Antibody Fv variants against a Pyrobaculum ferredoxin subunit

The target is a Pyrobaculum protein classed among the ferredoxin subunits of nitrite reductase and ring-hydroxylating dioxygenase.

Target sequence: MKIKIRDLPEVAIVPIPELEAFVVRRGGEVYVYRDECPHAFCNFTTAGQLEGDHIVCTCHWCKFDLRTGASLTPELTAEPLRKISYRVEGEYIVFT

Starting Fv and first template, with VH and VL each numbered sequentially: VH: QVQLQESGPGLVKPSETLSLTCTVSGFTGKPYNDHWVRQAPGKGLEWLGVIGSYGRTEYNTPFTSRLTISVDTSKNQFSLKLSSVTAADTAVYYCARSDYSYIDHWGQGTLVTVSS VL: EIVLTQSPDFQSVTPKEKVTITCRASQSVKKFLHWYQQKPDQSPKLLIKHATELMSGIPSRFSGSGSGTDFTLTINSLEAEDAATYYCQQYLYLPLTFGQGTKLEIK

Predicted complex (target, then binder):
């Protein structure tokens, strides 16, 4: 499975239903995470928003660093976002 | 609107497995978690566990060794299996759905009696 | 786990009187405290979400207040149909927990 990078909007949470995941394109970078908040199972594709370099789950307002996935609200959850493996081949993101 | 309905046997023998299915109809397109909650006769509500839309489960501590919650998305169903039951497991069992951080939809409940 | 303690366990009340039910959490649940009404032989019904937000279709005589650890459900001018058991419930942390319930009866 693969996704063309220039088909992704900038600074938006884009669902990848086949992988139960989402992708964010920002500043020439691509970040792919599991579509499930580690705190209480809410989905970022429906309850998530981007605030600067943070991704926020609006169910309980958990915050995560977009680039690393690290929790910024450890009182709610210390568990980071779960990364999805991929590689870049030309203008595509390719998933295994 | 979302509707939930429990189904399964109303009588289970001690030491056997209690098995229930919840059928969900109606859709909002919003995220959800699905729950099992029980209520022993004359007692309060006891949360058993949850299954997320992607199949992740969490069980209440007393039930971690006996409880399995599973989902069949092709049938819009989720299920409960509680093994090694005793008379203490006699209760009305509710399936329920939460949106975000609160339960807003309940099944009508089904009484399960554990008796020889 | 978060323990929710309701008070009172039981209250017999006169119609048109004001009723107050309290719920105390063993640690802060912020605003993620919800109130349910359960009539005999019925499923619980969500009355108030997030401590203070009245659900659509619930009479305005019901109100909720509080945050953190101390919460109150108020029924202004009780009606006979309000005879039920009331539960508070938190969903900030798993496991989900309920209060032990408060049963209201009409004198």
């Amino acid at each position: 499975m693969k996704i063309k990078i220039r088909d992704l909007p900038e600074v938006a949470i884009v669902p990848i239903p086949e992988l139960e995941a989402f992708v964010v394109r920002r500043g020439g970078e691509v970040y792919v995470y599991r579509d499930e908040c580690p705190h209480a199972f809410c989905n970022f594709t429906t309850a998530g928003q981007l605030e600067g370099d943070h991704i926020v789950c609006t169910c309980h307002w958990c915050k995560f660093d977009l680039r690393t996935g690290a929790s910024l609200t450890p009182e709610l959850t210390a568990e980071p976002l779960r990364k999805i493996s991929y590689r870049v081949e030309g203008e595509y993101i390719v998933f295994t | 609107q979302v509707q939930l309905q429990e189904s399964g046997p109303g009588l289970v023998k001690p030491s056997e497995t209690l098995s229930l299915t919840c059928t969900v109809s109606g859709f909002t397109g919003k995220p959800y978690n699905d729950h099992w909650v029980r209520q022993a006769p004359g007692k309060g509500l006891e949360w058993l566990g949850v299954i997320g839309s992607y199949g992740r489960t969490e069980y209440n501590t007393p039930f971690t060794s006996r409880l399995t919650i599973s989902v069949d998305t092709s049938k819009n169903q989720f299920s409960l299996k509680l093994s090694s039951v005793t008379a203490a497991d006699t209760a009305v069992y509710y399936c329920a759905r939460s949106d975000y951080s609160y339960i807003d939809h309940w099944g009508q409940g089904t009484l399960v009696t554990v008796s020889s | 786990e978060i323990v929710l303690t309701q008070s009172p366990d039981f209250q017999s009340v006169t119609p048109k009187e004001k009723v107050t039910i309290t719920c105390r959490a063993s640690q802060s649940v912020k605003k993620f405290l919800h109130w349910y009404q359960q009539k005999p032989d019925q499923s619980p019904k969500l009355l108030i979400k997030h401590a203070t937000e009245l659900m659509s279709g619930i009479p305005s005589r019901f109100s909720g207040s509080g945050s953190g650890t101390d919460f109150t459900l108020t029924i202004n001018s009780l009606e006979a149909e309000d005879a039920a058991t009331y539960y508070c419930q938190q969903y900030l942390y798993l496991p989900l927990t309920f209060g032990q319930g408060t049963k209201l009866e009409i004198k």

Every structure here is predicted, and every verdict on binding is computed from those models rather than measured.

Mutant 1. What does VH Y54R/Y100S do to the starting Fv? Result: It is predicted to weaken binding greatly. In the template, VH Y54 in CDR-H2 lies against target E20 and D35 and hydrogen-bonds to D35, while VH Y100 in CDR-H3 rests on target C59. The mutant cannot be placed reliably on the target. Lost aromatic packing is a plausible cause, but either change could be responsible.

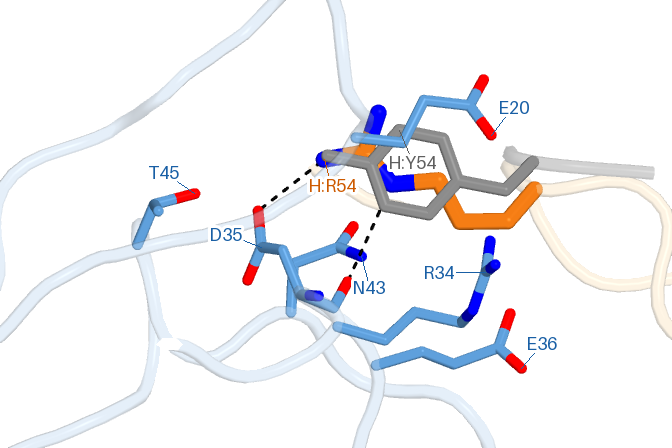
VH Y54R, with the old side chain in gray, the new one in orange, and target residues including E20, D35 and E36 in blue. The close-ups each come from a single predicted structure, whose polar contacts are dashed; the discussion ignores those that don't recur across predictions.

Mutant 2. How does VH P31L/VL Y91D fare? Result: The pair is predicted to strengthen binding and becomes the template. In CDR-H1, leucine keeps the proline's contact with target T46 and also reaches N43. In CDR-L3, aspartate retains the backbone hydrogen bond to target H60 and adds one from its side chain. VH N33 also shifts its hydrogen bond from the backbone of target A40 to that of F41. Neither change can be credited alone.

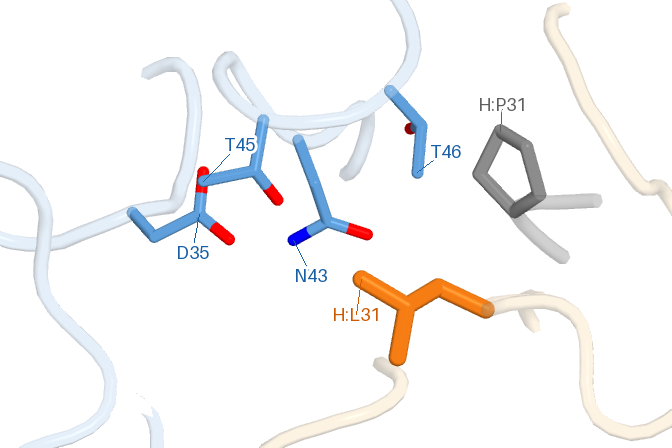
VH P31L beside target N43, T45 and T46.

Mutant 3. What follows from VH R56Q in CDR-H2? Result: Binding is predicted to weaken. Glutamine still touches target E36 and F41, but it cannot form the arginine's salt bridge with E36. A positive charge therefore seems useful beside this acidic residue.

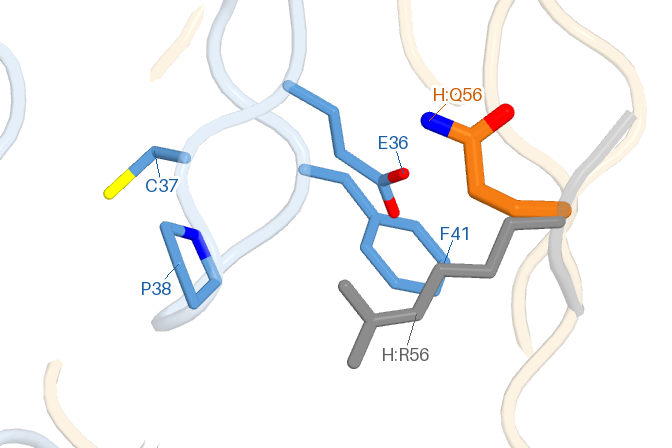
VH R56Q beside target E36 and F41.

Mutant 4. What about VL L94E in CDR-L3? Result: This change is predicted to strengthen binding and is carried forward. Both side chains sit against target F41. Elsewhere, VH Y54 gains packing against target E36 as VH R56 loses it, and VH S101 leaves target H60. These shifts do not clearly explain the gain.

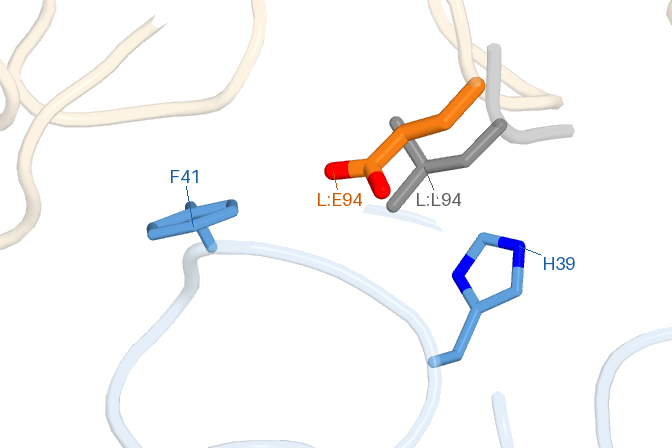
VL L94E with target H39 and F41.

Mutant 5. How does the template respond to VL D91R/L92W? Result: Binding is predicted to weaken sharply. In the template, the backbones of VL D91 and L92 hydrogen-bond to target H60 and H39, respectively, and the leucine leans on H60. No dependable arrangement emerges for the mutant, perhaps because the larger side chains crowd a loop that approaches the target so closely.

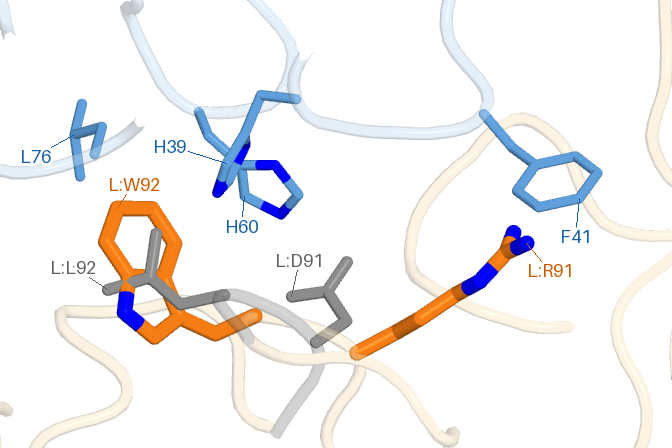
VL D91R/L92W near target H39, H60 and L76.

Mutant 6. What is the effect of VH G52Y/S53T? Result: Together they are predicted to weaken binding. The old residues only graze the target, whereas tyrosine packs against target F41 and threonine touches and hydrogen-bonds to target N43. However, VH N33 and V50 lose their packing against F41, and VH Y54 loses target E36. The new contacts appear to displace more useful ones.

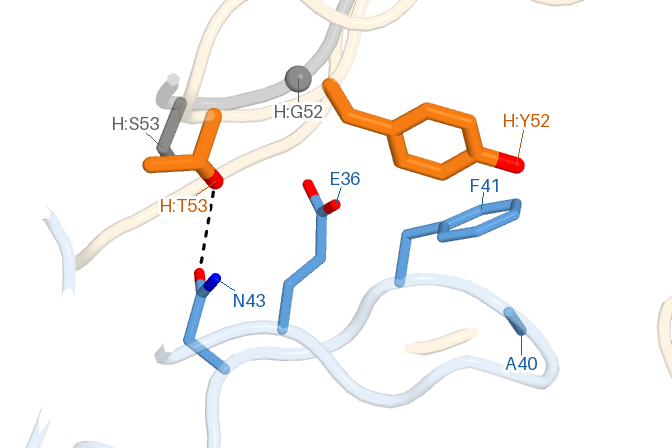
VH G52Y/S53T beside target F41 and N43.

Mutant 7. Where does VL F32Q/D91H/E94S lead? Result: It is predicted to weaken binding substantially. Glutamine keeps the phenylalanine's contact with target H60, but VL H91 loses the backbone hydrogen bond and merely brushes target H39 and H60. Serine makes no lasting contact where glutamate met target F41. These losses probably outweigh the packing regained by VH R56 on target E36 and VH S101 on target H60.

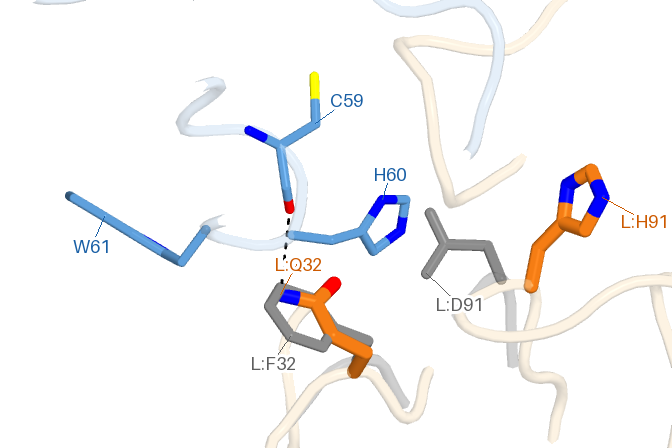
VL F32Q/D91H with target C59, H60 and W61.

Mutant 8. What happens with VH R56W/VL E94I? Result: Predicted binding weakens greatly. Tryptophan spreads over target E36, A40 and F41, trading the E36 salt bridge for a hydrogen bond. Isoleucine stays against F41, which gains VL L96 as a neighbour but loses VH E58. Added hydrophobic surface seems a poor substitute for one or both charged side chains.

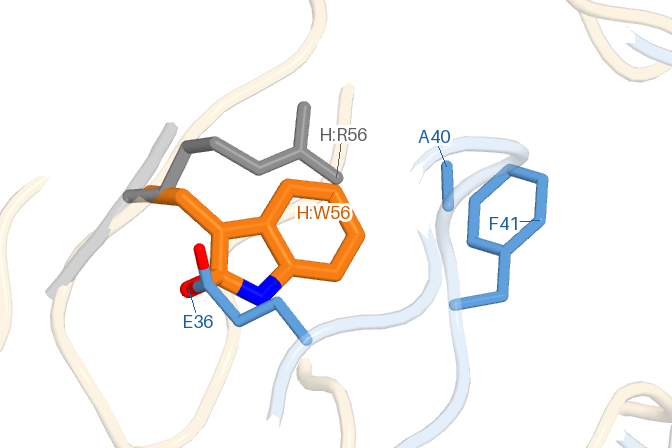
VH R56W beside target E36, A40 and F41.

Mutant 9. How does VH L31Y compare with the template? Result: It is predicted to weaken binding. Tyrosine preserves the contacts with target N43 and T46 and adds a hydrogen bond to T45, while VH R56 regains packing against target E36. Yet VH Y100 loses target A47 and VL E94 loses target F41, suggesting that the larger ring disturbs the fit elsewhere.

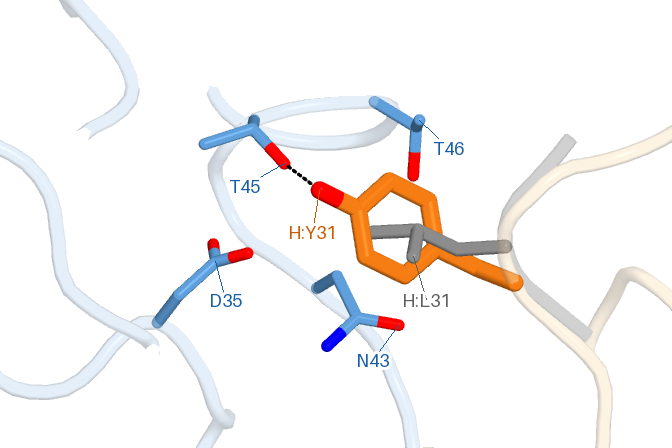
VH L31Y near target N43, T45 and T46.

Mutant 10. What comes of VH N33W/V50W/R56H? Result: Binding is predicted to weaken severely. All three original residues touch target F41, with the asparagine also hydrogen-bonding to its backbone and the arginine forming a salt bridge with target E36. The mutant has no trustworthy modelled placement. Two tryptophans may overfill the space around F41, and losing the arginine may add to the cost.

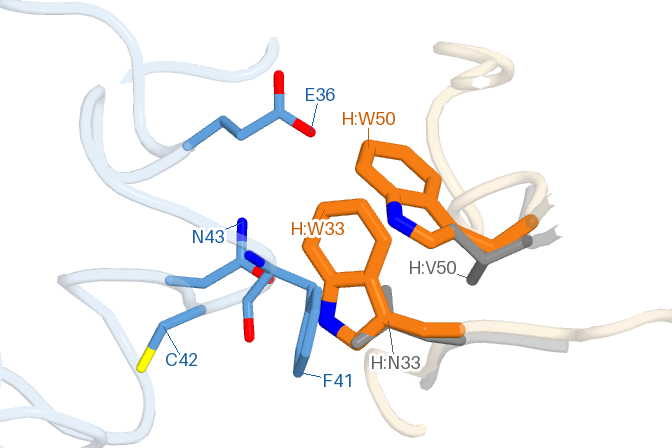
VH N33W/V50W with target F41, C42 and N43.

Mutant 11. What does VH K30T/L31P/D99V bring? Result: The combination is predicted to strengthen binding and becomes the template. Neither residue at VH position 30 makes a steady contact, and the restored proline touches target N43 but gives up T46. In CDR-H3, valine now meets T46, where aspartate had no stable partner. Valine could suit the methyl group of that threonine, although this mutant cannot separate the three changes.

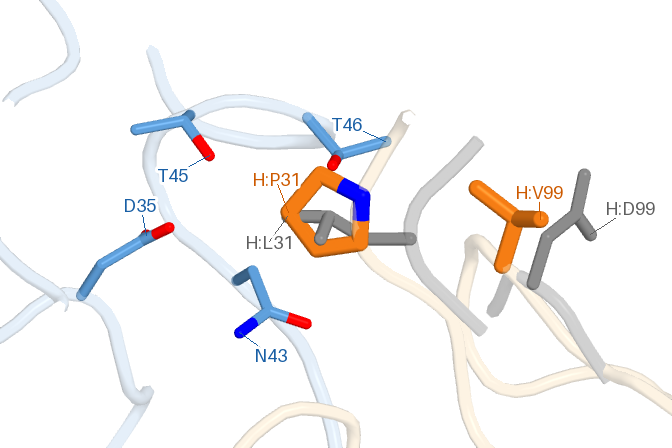
VH L31P/D99V near target N43 and T46.

Mutant 12. How does VH Y54L turn out? Result: The change is predicted to weaken binding. Leucine still touches target E20 and E36 and picks up R34, but loses both packing and the hydrogen bond with D35. VH S53 gains a hydrogen bond to target N43 and VH R56 a salt bridge with E36, apparently too little to replace the tyrosine's hold on D35.

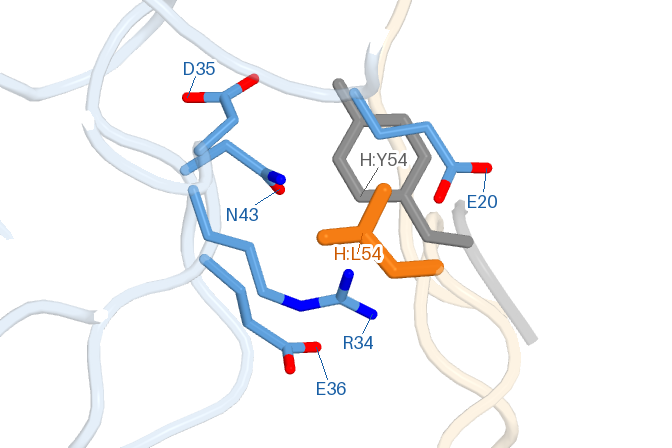
VH Y54L among target E20, R34, D35 and E36.

Mutant 13. And VH Y54E/Y100F? Result: This pair is predicted to weaken binding markedly. Glutamate forms a salt bridge with target R34 and a hydrogen bond to the E36 backbone, but loses D35 and brings its negative charge close to that of E36. Phenylalanine keeps target A47 while exchanging T46 for C59. VH R56 pairs with E36 but also nears the positive target R82. Repulsion may outweigh the new bonds, though neither change is tested alone.

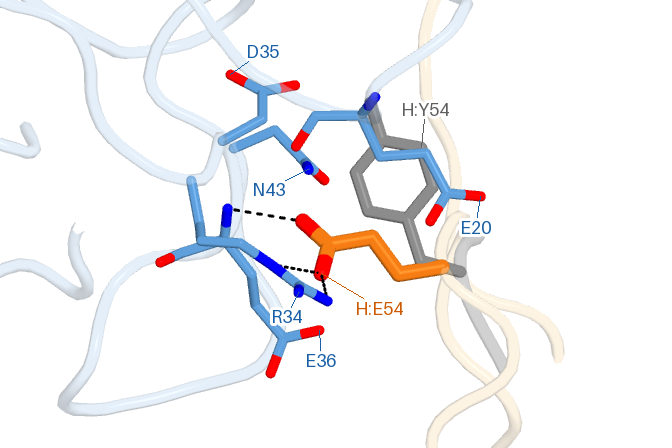
VH Y54E among target E20, R34, D35 and E36.

Mutant 14. What is the outcome of VH Y54M/R56Y/S101N? Result: Predicted binding weakens steeply. In the template, these positions respectively contact the target's acidic patch of E20, D35 and E36, its F41 ring, and its C59. The mutant's placement is too uncertain to read contacts from, but methionine has no hydroxyl to offer D35, which may contribute.

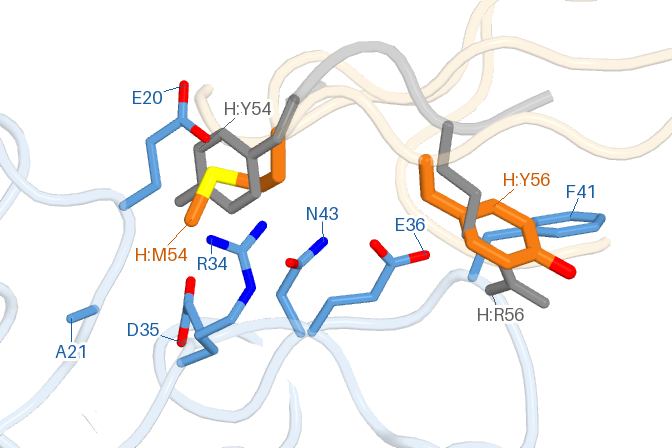
VH Y54M/R56Y near target E20, D35, E36 and F41.

Mutant 15. What does VH V50W do on its own? Result: It is predicted to weaken binding greatly. Tryptophan touches target F41 as valine does, and VH R56 gains a salt bridge with target E36, but VL E94 loses F41. The likeliest reading is that this spot has room for only a compact side chain.

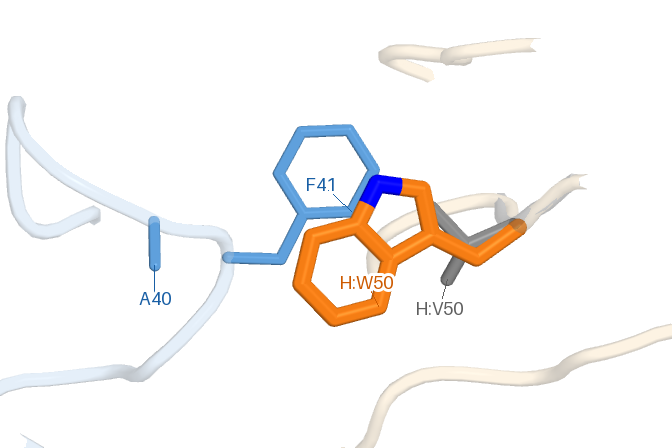
VH V50W beside target A40 and F41.

Mutant 16. How does VH T57S/VL D91E/VL E94I perform? Result: Binding is predicted to weaken by a wide margin. VH position 57 only skims target F41 either way, and VL E91 keeps the hydrogen bonding to target H60 while adding packing. The visible loss is at VL position 94, where isoleucine no longer holds F41. That may matter, but the longer acid at VL position 91 could also carry a cost.

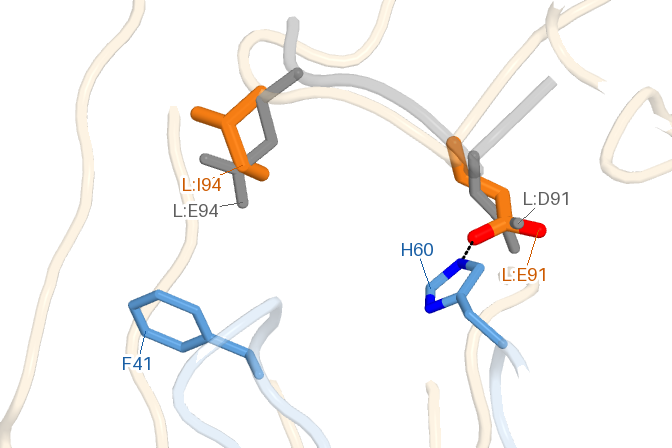
VL D91E/E94I with target F41 and H60.

Mutant 17. What happens with VH V99D alone? Result: This reversal is predicted to weaken binding sharply. The valine's contact with target T46 disappears and aspartate finds no steady partner, although VH S53 bonds to target N43 and VH R56 pairs with target E36. The single change shows that valine matters in this template and suggests that it contributes to the gain in mutant 11.

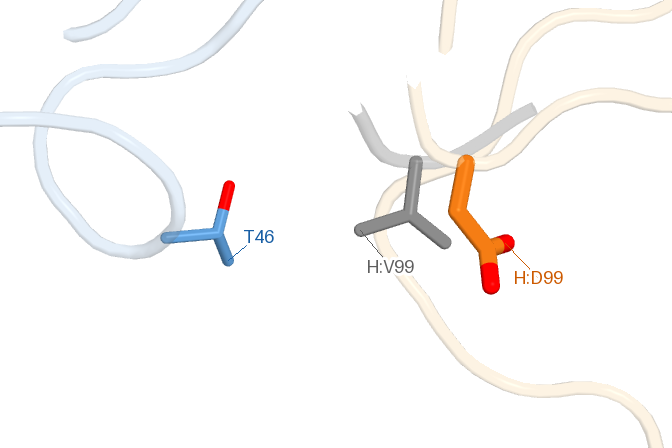
VH V99D beside target T46.

The best design is mutant 11, which is predicted to bind far more strongly than the starting Fv. It carries VH K30T/D99V and VL Y91D/L94E, with VH position 31 back at proline.

Final sequences: VH: QVQLQESGPGLVKPSETLSLTCTVSGFTGTPYNDHWVRQAPGKGLEWLGVIGSYGRTEYNTPFTSRLTISVDTSKNQFSLKLSSVTAADTAVYYCARSVYSYIDHWGQGTLVTVSS VL: EIVLTQSPDFQSVTPKEKVTITCRASQSVKKFLHWYQQKPDQSPKLLIKHATELMSGIPSRFSGSGSGTDFTLTINSLEAEDAATYYCQQDLYEPLTFGQGTKLEIK

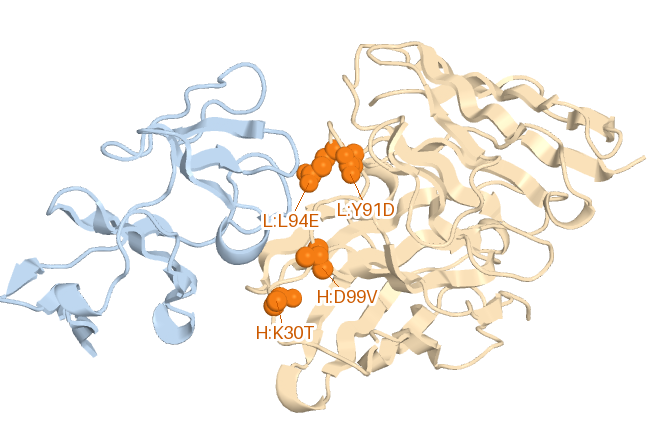
The whole final complex, with the target in pale blue, the Fv in pale orange and side chains that differ from the start as orange spheres.

Against this target, the predictions favor a close, uncrowded fit around target F41, built from compact VH N33 and V50 together with charged VH R56, VH E58 and VL E94. Arginine at VH position 56 can also pair with target E36, though that salt bridge comes and goes and is absent from the final model. At the target's acidic patch they favor VH Y54, which combines ring packing with a hydrogen bond to D35. Near target T46 and A47 they favor a small hydrophobic side chain, VH V99, next to VH Y100. At target H39 and H60 they favor the backbone hydrogen bonds of VL L92 and D91, with the short acid also bonding to H60.

The predictions disfavor added bulk around target F41, tyrosine at VH position 31, aspartate at VH position 99, and the tested replacements for VH Y54 and R56. A new hydrogen bond or contact is no assurance of better predicted binding, since several mutants gain one while giving up contacts elsewhere.